# Design review: a minibinder against a NadR/Ttd14 AAA domain-containing protein

Target, a NadR/Ttd14 AAA domain-containing protein from Psathyrellaceae: MKKAIYIVGPSSTGKTTLCDALAERLGLESAAYVKEVARRIMRQKGYSRDTISNLQMQSDIMEAHLEEEERASESSNIVVCDRSAIDPIVYAILTSTSADEALARKEKLVGKEAFQVALARYRDAESIIVLLAPVKDWVVDDGIRSMEQQEECMGVFQRLLEDLGIPYHILGSDRRSLFDRVISVMGFGRL

Starting minibinder, 64 residues: QSIPLPKTKEEAEKYEEDARLFYFRMRAAYSDLFGDPSKEEFEKWLKEYAKKKGLEDDLKAALK

Predicted starting complex, target first:
């Protein structure tokens, strides 16, 4: 299996900044750096904020991300992904109006054939899943919300990864320096 | 036999908690997919969204 690093977690945890730094440090060509998949698919398919709870939107984002992962693997021995196929499942859960709906949506997305193939890859030691934890000092909206939205999202990511048996690493607030974060991820990947 | 009044209070507290979590969960997904909104921008959007989805009563609890 080709080595792949996936940076996941709530908004405002520095995912894109870390991915950019990893891509630079590893000397990756653009084809080996998967990013912006959700935005591209939403534009292509006419999805918007008004379709935020649309399960087909999350299914389309998942499929497109998996296609980009495969293409990136063909062009490089090392791939860096901003987000993963896990993210659409998290969004489907977060935008549900009941626990029953959340479970049904999770089961539908997890049950997709393309995801089941990816699940085996995500469980493999060559897949390095890094979950970025909320950092209180980085919450732009005054931090007054006590990071509740980030904490809800973080909990959904963790529960989902554990339920699916996907190994992962957490980078918490004690890894604030970008350099320290890059070095930590390089260490998780034995790079 | 009888469903005591404390069960009714507990159900009311659960509904309020669920509405609060709905707010934060929706905002988390919105932020990750569309960028971080201001509080005013998000709440304006959420009110219109809930109206379209028939969730106005749930939203009233969330915004109190």
């Amino acid at each position: 299996m080709k080595k792949a690093i996936y940076i996941v977690g709530p908004s405002s945890t520095g995912k894109t900044t870390l991915c950019d730094a990893l891509a630079e440090r590893l000397g990756l060509e653009s084809a080996a750096y998967v990013k912006e998949v959700a935005r591209r698919i939403m534009r292509q398919k006419g999805y918007s904020r008004d379709t935020i709870s649309n399960l087909q939107m999350q299914s389309d984002i998942m499929e497109a991300h998996l296609e980009e992962e495969e293409r990136a693997s063909e062009s490089s021995n090392i791939v860096v992904c901003d987000r993963s196929a896990i993210d659409p499942i998290v969004y489907a859960i977060l935008t549900s109006t009941s626990a029953d709906e959340a479970l049904a949506r999770k089961e539908k997305l997890v049950g997709k054939e393309a995801f089941q193939v990816a699940l085996a890859r995500y469980r493999d030691a060559e897949s390095i899943i890094v979950l970025l934890a909320p950092v209180k000092d980085w919450v732009v909206d005054d931090g007054i919300r006590s990071m509740e939205q980030q904490e809800e999202c973080m909990g959904v990511f963790q529960r989902l990864l554990e339920d699916l048996g996907i190994p992962y690493h957490i980078l918490g607030s004690d890894r604030r320096s970008l350099f320290d974060r890059v070095i930590s991820v390089m260490g998780f990947g034995r790079l | 036999q009888s469903i005591p009044l404390p069960k009714t209070k507990e159900e009311a507290e659960k509904y309020e908690e669920d509405a609060r979590l709905f707010y934060f969960r929706m905002r988390a997904a919105y932020s990750d997919l569309f960028g971080d909104p201001s509080k005013e921008e998000f709440e304006k959007w959420l009110k219109e969204y809930a109206k379209k989805k028939g969730l106005e009563d749930d939203l009233k609890a969330a915004l109190k």

The site centered on a largely hydrophobic patch of the target, formed by M42, I52, Y91, L94 and T95. Around it lay a loop carrying R49 and D50, a polar region including S11, S12 and R83, and a helix presenting E148, Q149 and E152. The binder engaged the site mainly through its first helix, while its second helix met the target's R49 loop.

All structures and outcomes here were computed rather than measured, so experiments could tell a different story. Each trial made one substitution in the parent, meaning the best design up to that point.

## The hydrophobic patch and its rim

Trial 1 made F34V in the binder's first helix, and predicted affinity fell. F34 had rested against target M42, S48, R49 and I52, whereas valine reached only R49. Nearby binder residues picked up contact with target I52, but apparently could not make up for the missing ring. The parent was retained.

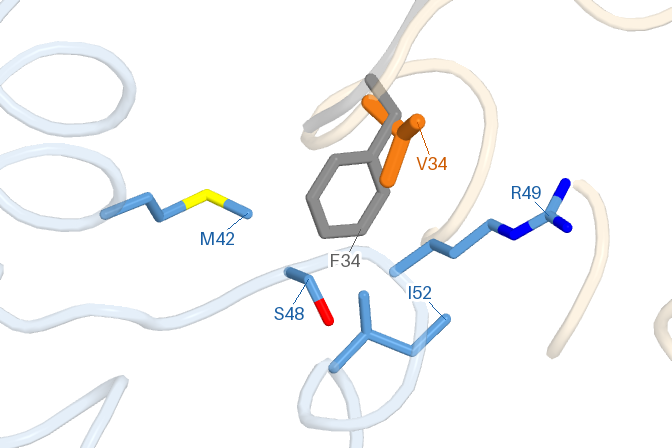
F34V beside target M42, S48, R49 and I52, with the old side chain in gray, the new one in orange and target residues in blue. The close-ups each come from a single predicted structure, whose polar contacts are dashed; a bond that most other predictions lack is treated as absent in the text.

A29D, in the same helix, came out far behind in the prediction in trial 2. The alanine had touched target L94, and the aspartate variant could not be placed reliably on the target. A larger, charged group was probably hard to accommodate against this nonpolar surface.

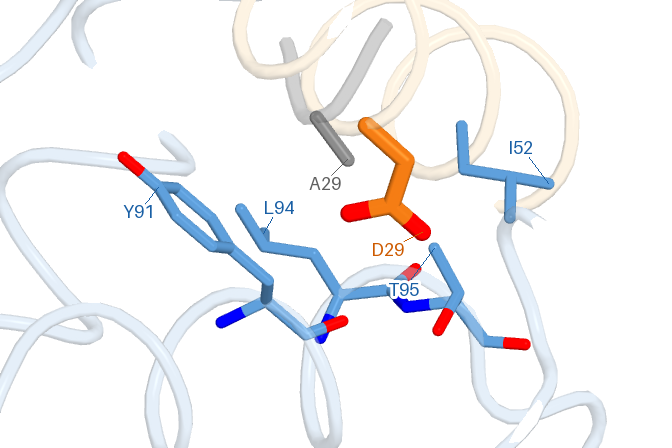
A29D laid onto the earlier design's pose, with target I52, Y91, L94 and T95.

Trial 3 placed L55N in the third helix and ranked about level with the parent. The leucine had leaned on target T97, while asparagine found no consistent partner. That peripheral contact seemed to contribute little, and the substitution was not kept.

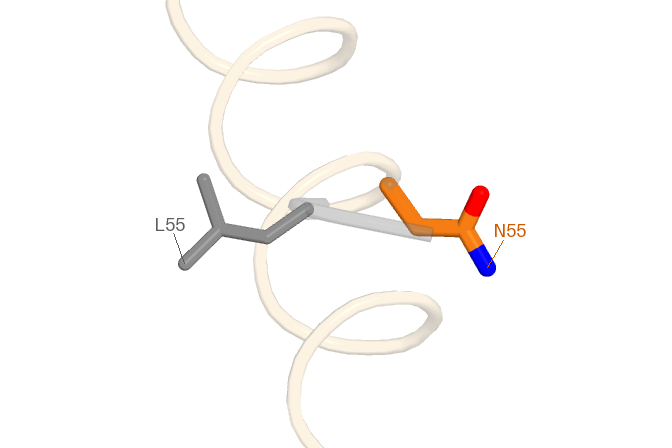
L55N, with the old binder laid onto the new pose and no target residue near enough to draw.

With L33F in the first helix, trial 4 was predicted to bind far more weakly. Phenylalanine kept the leucine's contacts with target M42 and Y91 and added A38 and I61. However, binder A29 shifted from target L94 to I52, and binder D36 lost its hydrogen bond to target S11. The bulky ring may have gained its reach at the cost of how well the helix sat.

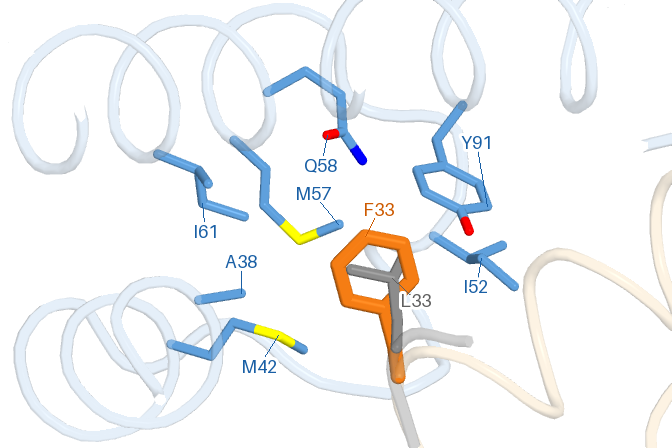
L33F among target A38, M42, I61 and Y91.

## The polar region around R83

Trial 5 introduced D32G in the first helix, and predicted affinity rose. The aspartate had formed salt bridges with target K15 and R83, hydrogen-bonded to Y91 and pressed against S11 and Y91, but it also lay near the like charge of target D87. Glycine retained only the backbone hydrogen bond to R83. Elsewhere, binder M26 and A29 gained contact with target I52, while A29 left target L94 and binder R27 and S31 lost hydrogen bonds to target Q149.

One plausible reading is that stripping water from a carboxylate near another acid had cost more than the salt bridges repaid. The D32G design became the parent.

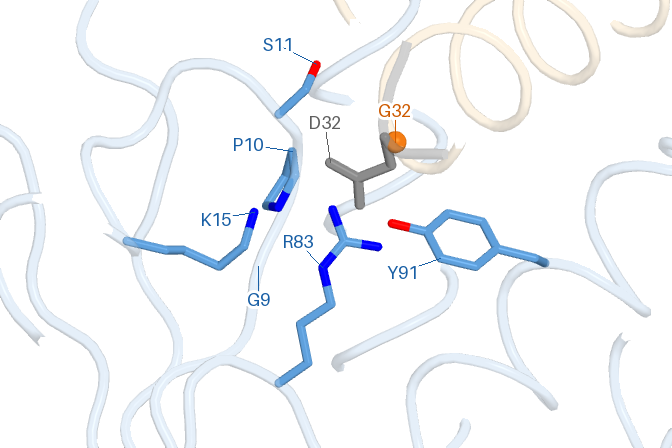
D32G near target S11, K15, R83 and Y91.

## The R49 loop and the acidic helix

F34Y left the prediction essentially unchanged in trial 6. Tyrosine preserved the packing against target M42, S48, R49 and I52 and added a hydrogen bond to the S48 backbone. The shared aromatic ring appeared to do the useful work, so the parent kept F34.

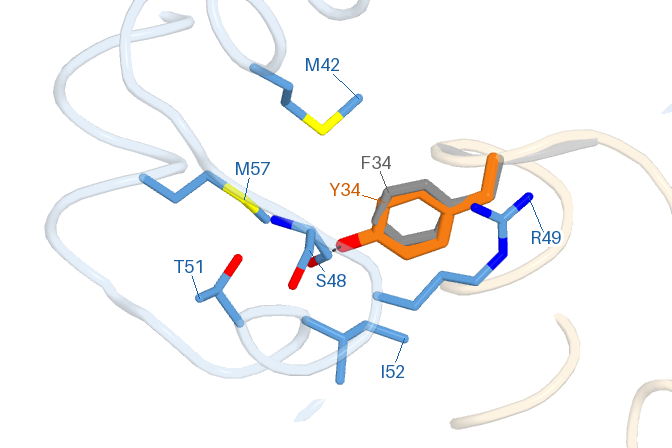
F34Y with target M42, S48, R49 and I52.

In trial 7, F24T in the first helix ranked higher. Phenylalanine had lain against target E148 and Q149. Threonine touched both and also E152, although the salt bridge from binder R20 to target E148 disappeared. A small polar side chain probably suited this acidic, hydrated surface better than a large hydrophobic ring. F24T was carried forward alongside D32G.

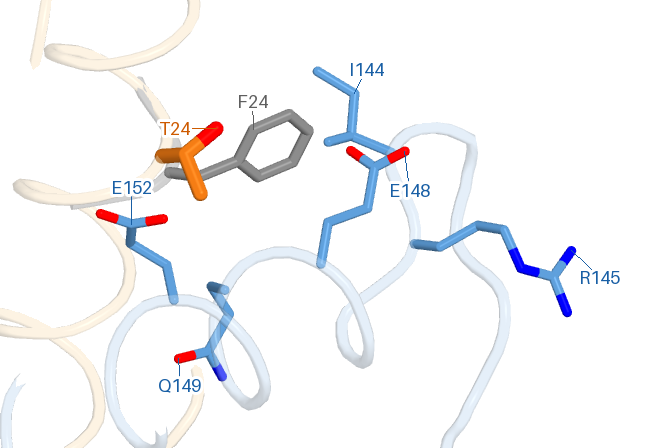
F24T facing target E148, Q149 and E152.

## The surface around I52 and R49

Trial 8 tested A29F, which was predicted to impair binding severely. In this parent the alanine touched target I52, and phenylalanine extended to Y91 and T95 as well. Some polar contacts appeared elsewhere, but binder M26, Y49 and K52 lost their respective interactions with target I52, S53 and D50. The ring likely acted as a wedge where the helix needed to lie close.

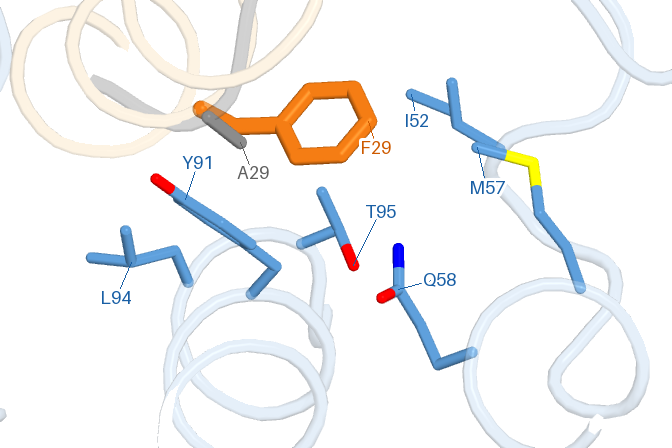
A29F among target I52, Y91, L94 and T95.

Predicted affinity fell steeply with Y30D in trial 9. This first-helix tyrosine had both rested on target R49 and hydrogen-bonded to it, while the variant yielded no dependable binding arrangement. Aspartate might seem a natural partner for arginine, but it was presumably too short to replace the ring's surface and the hydroxyl's reach.

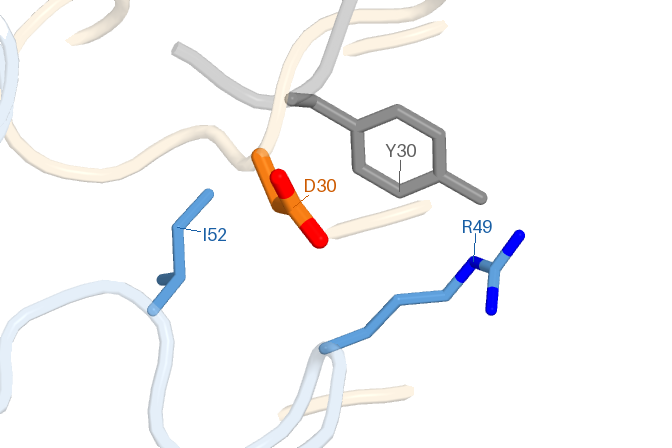
Y30D laid onto the earlier design's pose, beside target R49 and I52.

Trial 10, W45F in the second helix, made no appreciable difference to the ranking. Phenylalanine covered target R49 and I52 as tryptophan had, and binder Y49 gained packing against target S53. A smaller aromatic ring seemed sufficient, though the parent kept W45.

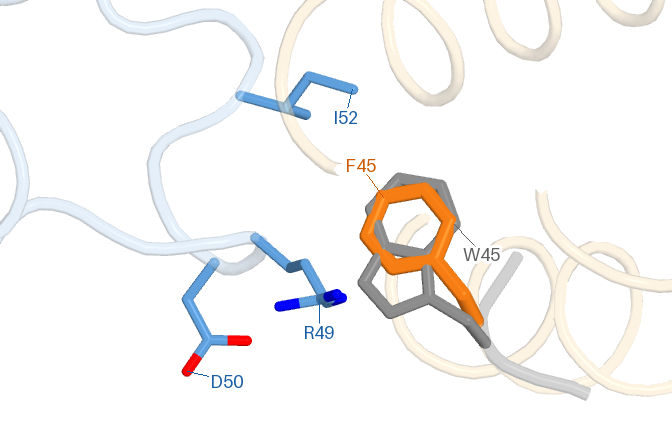
W45F next to target R49, D50 and I52.

## The S11 and D142 loops and the central patch

D36N, in the loop after the binder's first helix, came out about even in trial 11 and was not adopted. Aspartate had hydrogen-bonded to target S11 and S12, whereas asparagine only grazed S12 and Q149. Those bonds may have offered little advantage over bonds to water.

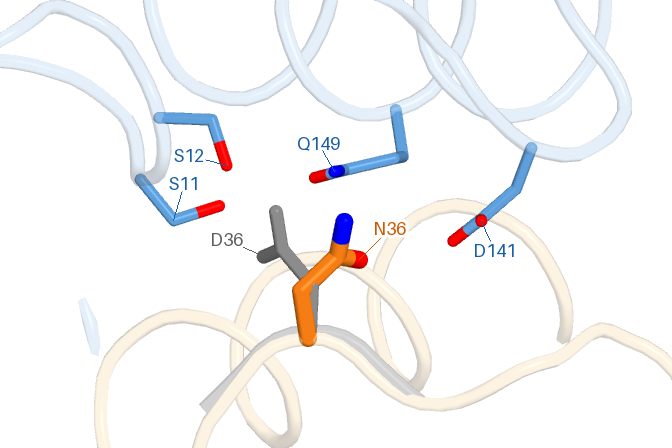
D36N near target S11, S12 and Q149.

In trial 12, A29I ranked far lower. Isoleucine added target Y91 and T95 to the alanine's contact with I52, but binder M26 lost its hold on target I52 and T95. Together with the aspartate and phenylalanine results, this suggested that position 29 had little room for a larger side chain, whether charged, aromatic or aliphatic.

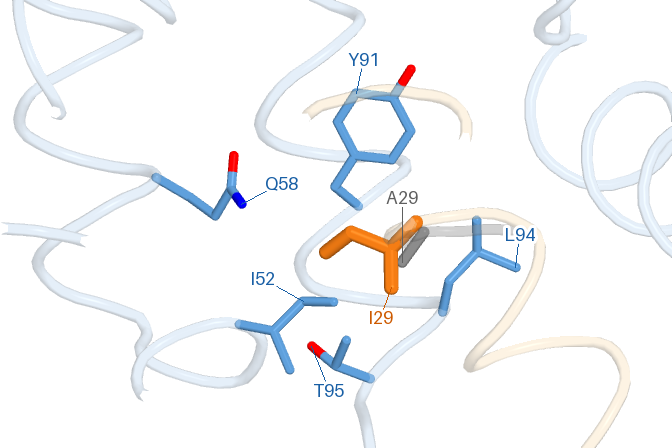
A29I among target I52, Y91, L94 and T95.

Predicted affinity held steady in trial 13, with K39N in the second helix. In the parent, the lysine touched target D142 and G143 and made a backbone hydrogen bond to D142. Asparagine still touched and hydrogen-bonded to D142, which may explain the tolerance. K39 stayed.

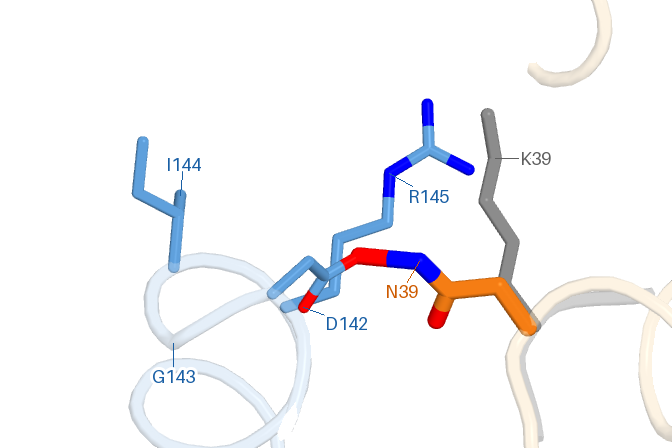
K39N beside target D142, G143 and R145.

## Charged contacts at E152 and D50

Trial 14 reversed a first-helix charge with R25E and came out far behind in the prediction. Arginine had lain along target L94 and E152 and formed a salt bridge with E152, despite the nearby positive charge of target R159. No trustworthy pose emerged for the variant. Glutamate probably replaced attraction to E152 with repulsion and sacrificed packing too.

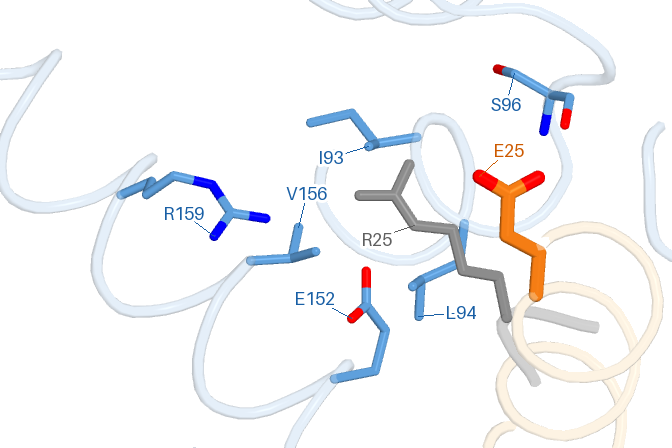
R25E laid onto the earlier design's pose, with target L94, E152 and R159.

K53H in the second helix ranked alongside the parent in trial 15 and was set aside. Both side chains merely brushed target D50, although binder Y49 gained contact with that residue. Binder position 53 seemed too peripheral to matter much.

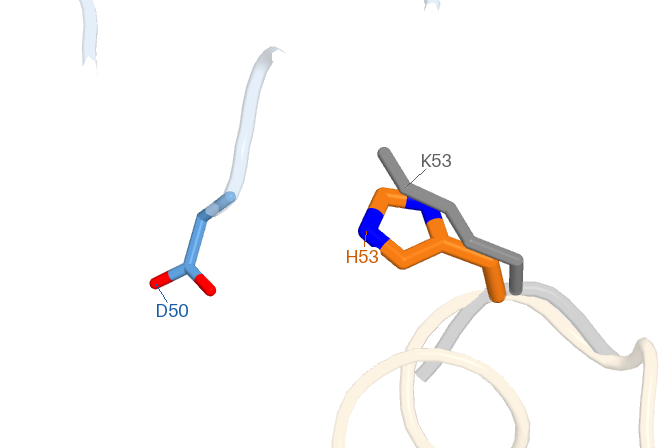
K53H near target D50.

## The flanks of the patch, from M42 to T97

F34N was predicted to weaken binding in trial 16. Like valine, asparagine kept only target R49 and gave up M42, S48 and I52. Binder L33 gained contact with target I52, while binder Y49 lost it. Since polar and nonpolar short side chains both fell behind and tyrosine did not, the ring's size and shape were the likely requirement.

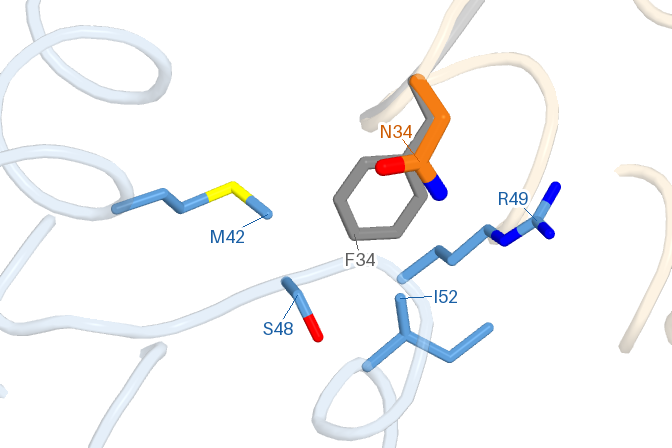
F34N with target M42, S48, R49 and I52.

Trial 17 made F22W in the first helix and was predicted to bind more tightly. Phenylalanine had only skimmed target S96 and T97, while tryptophan settled against T97. The larger indole presumably closed a gap at the rim without crowding the center. This design became the parent.

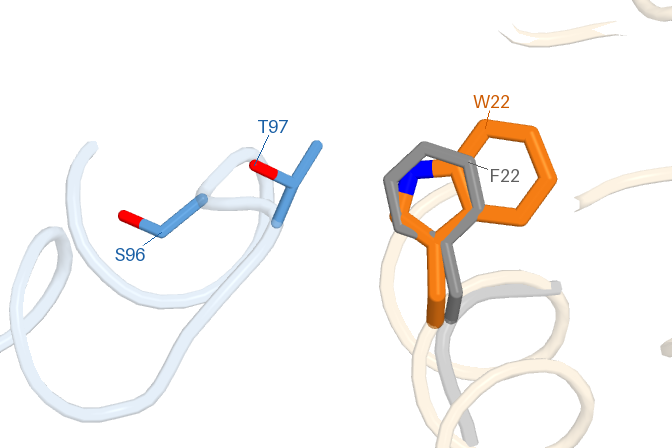
F22W beside target S96 and T97.

With L33H, trial 18 left predicted affinity about where it was, and L33 was retained. Histidine kept the leucine's contact with target Y91 and added a hydrogen bond to Q58, while binder A29 lost contact with target L94. Its smaller, polar ring may have fitted where phenylalanine had not, although the two were tested in different parents.

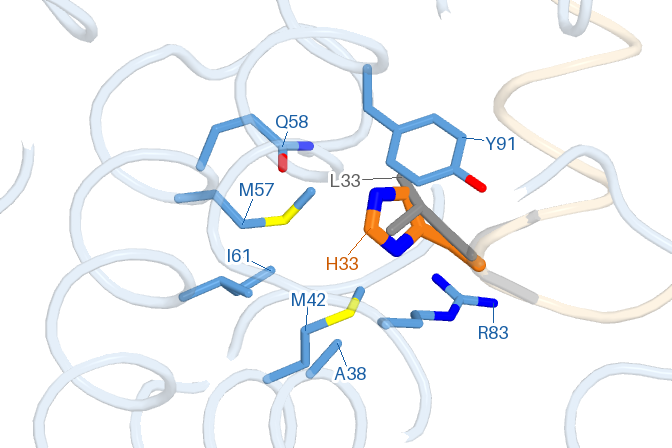
L33H among target M42, Q58 and Y91.

## The whole interface

The best design came from trial 17. It combined F22W, F24T and D32G and ranked far higher than the start.

Final sequence: QSIPLPKTKEEAEKYEEDARLWYTRMRAAYSGLFGDPSKEEFEKWLKEYAKKKGLEDDLKAALK

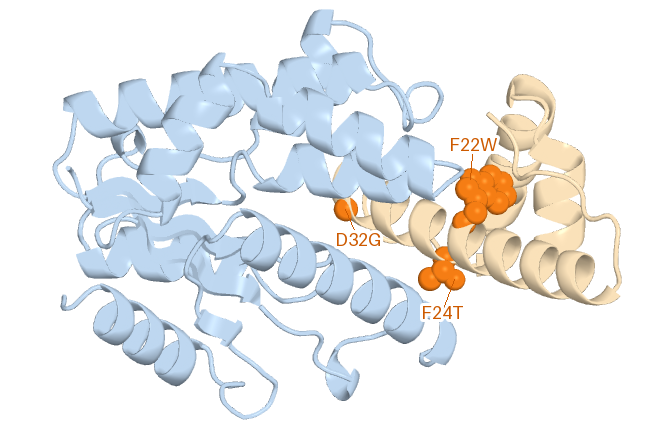
The final complex, with the target in pale blue, the binder in pale orange and the side chains that differ from the start as orange spheres.

The predictions favored an interface carried by the binder's first helix. It called for a long, positive side chain at 25 against target E152 and L94, a small alanine at 29 against I52 and L94, tyrosine at 30 against R49, and an aromatic ring at 34 spanning M42 and the R49 loop. Around that core, the predictions preferred tryptophan at 22 beside target T97, threonine at 24 on the acidic helix, and glycine over aspartate at 32. Leucine or histidine served at binder position 33, and tryptophan or phenylalanine at 45, while 36, 39, 53 and 55 each tolerated the one substitution tried.

The changes to avoid, by the same predictions, were enlarging position 29, placing an acid at 25, 29 or 30, putting phenylalanine at 33, and shortening 34. Added contacts alone were a poor guide, since bulky residues in the center touched more of the target yet ranked far lower.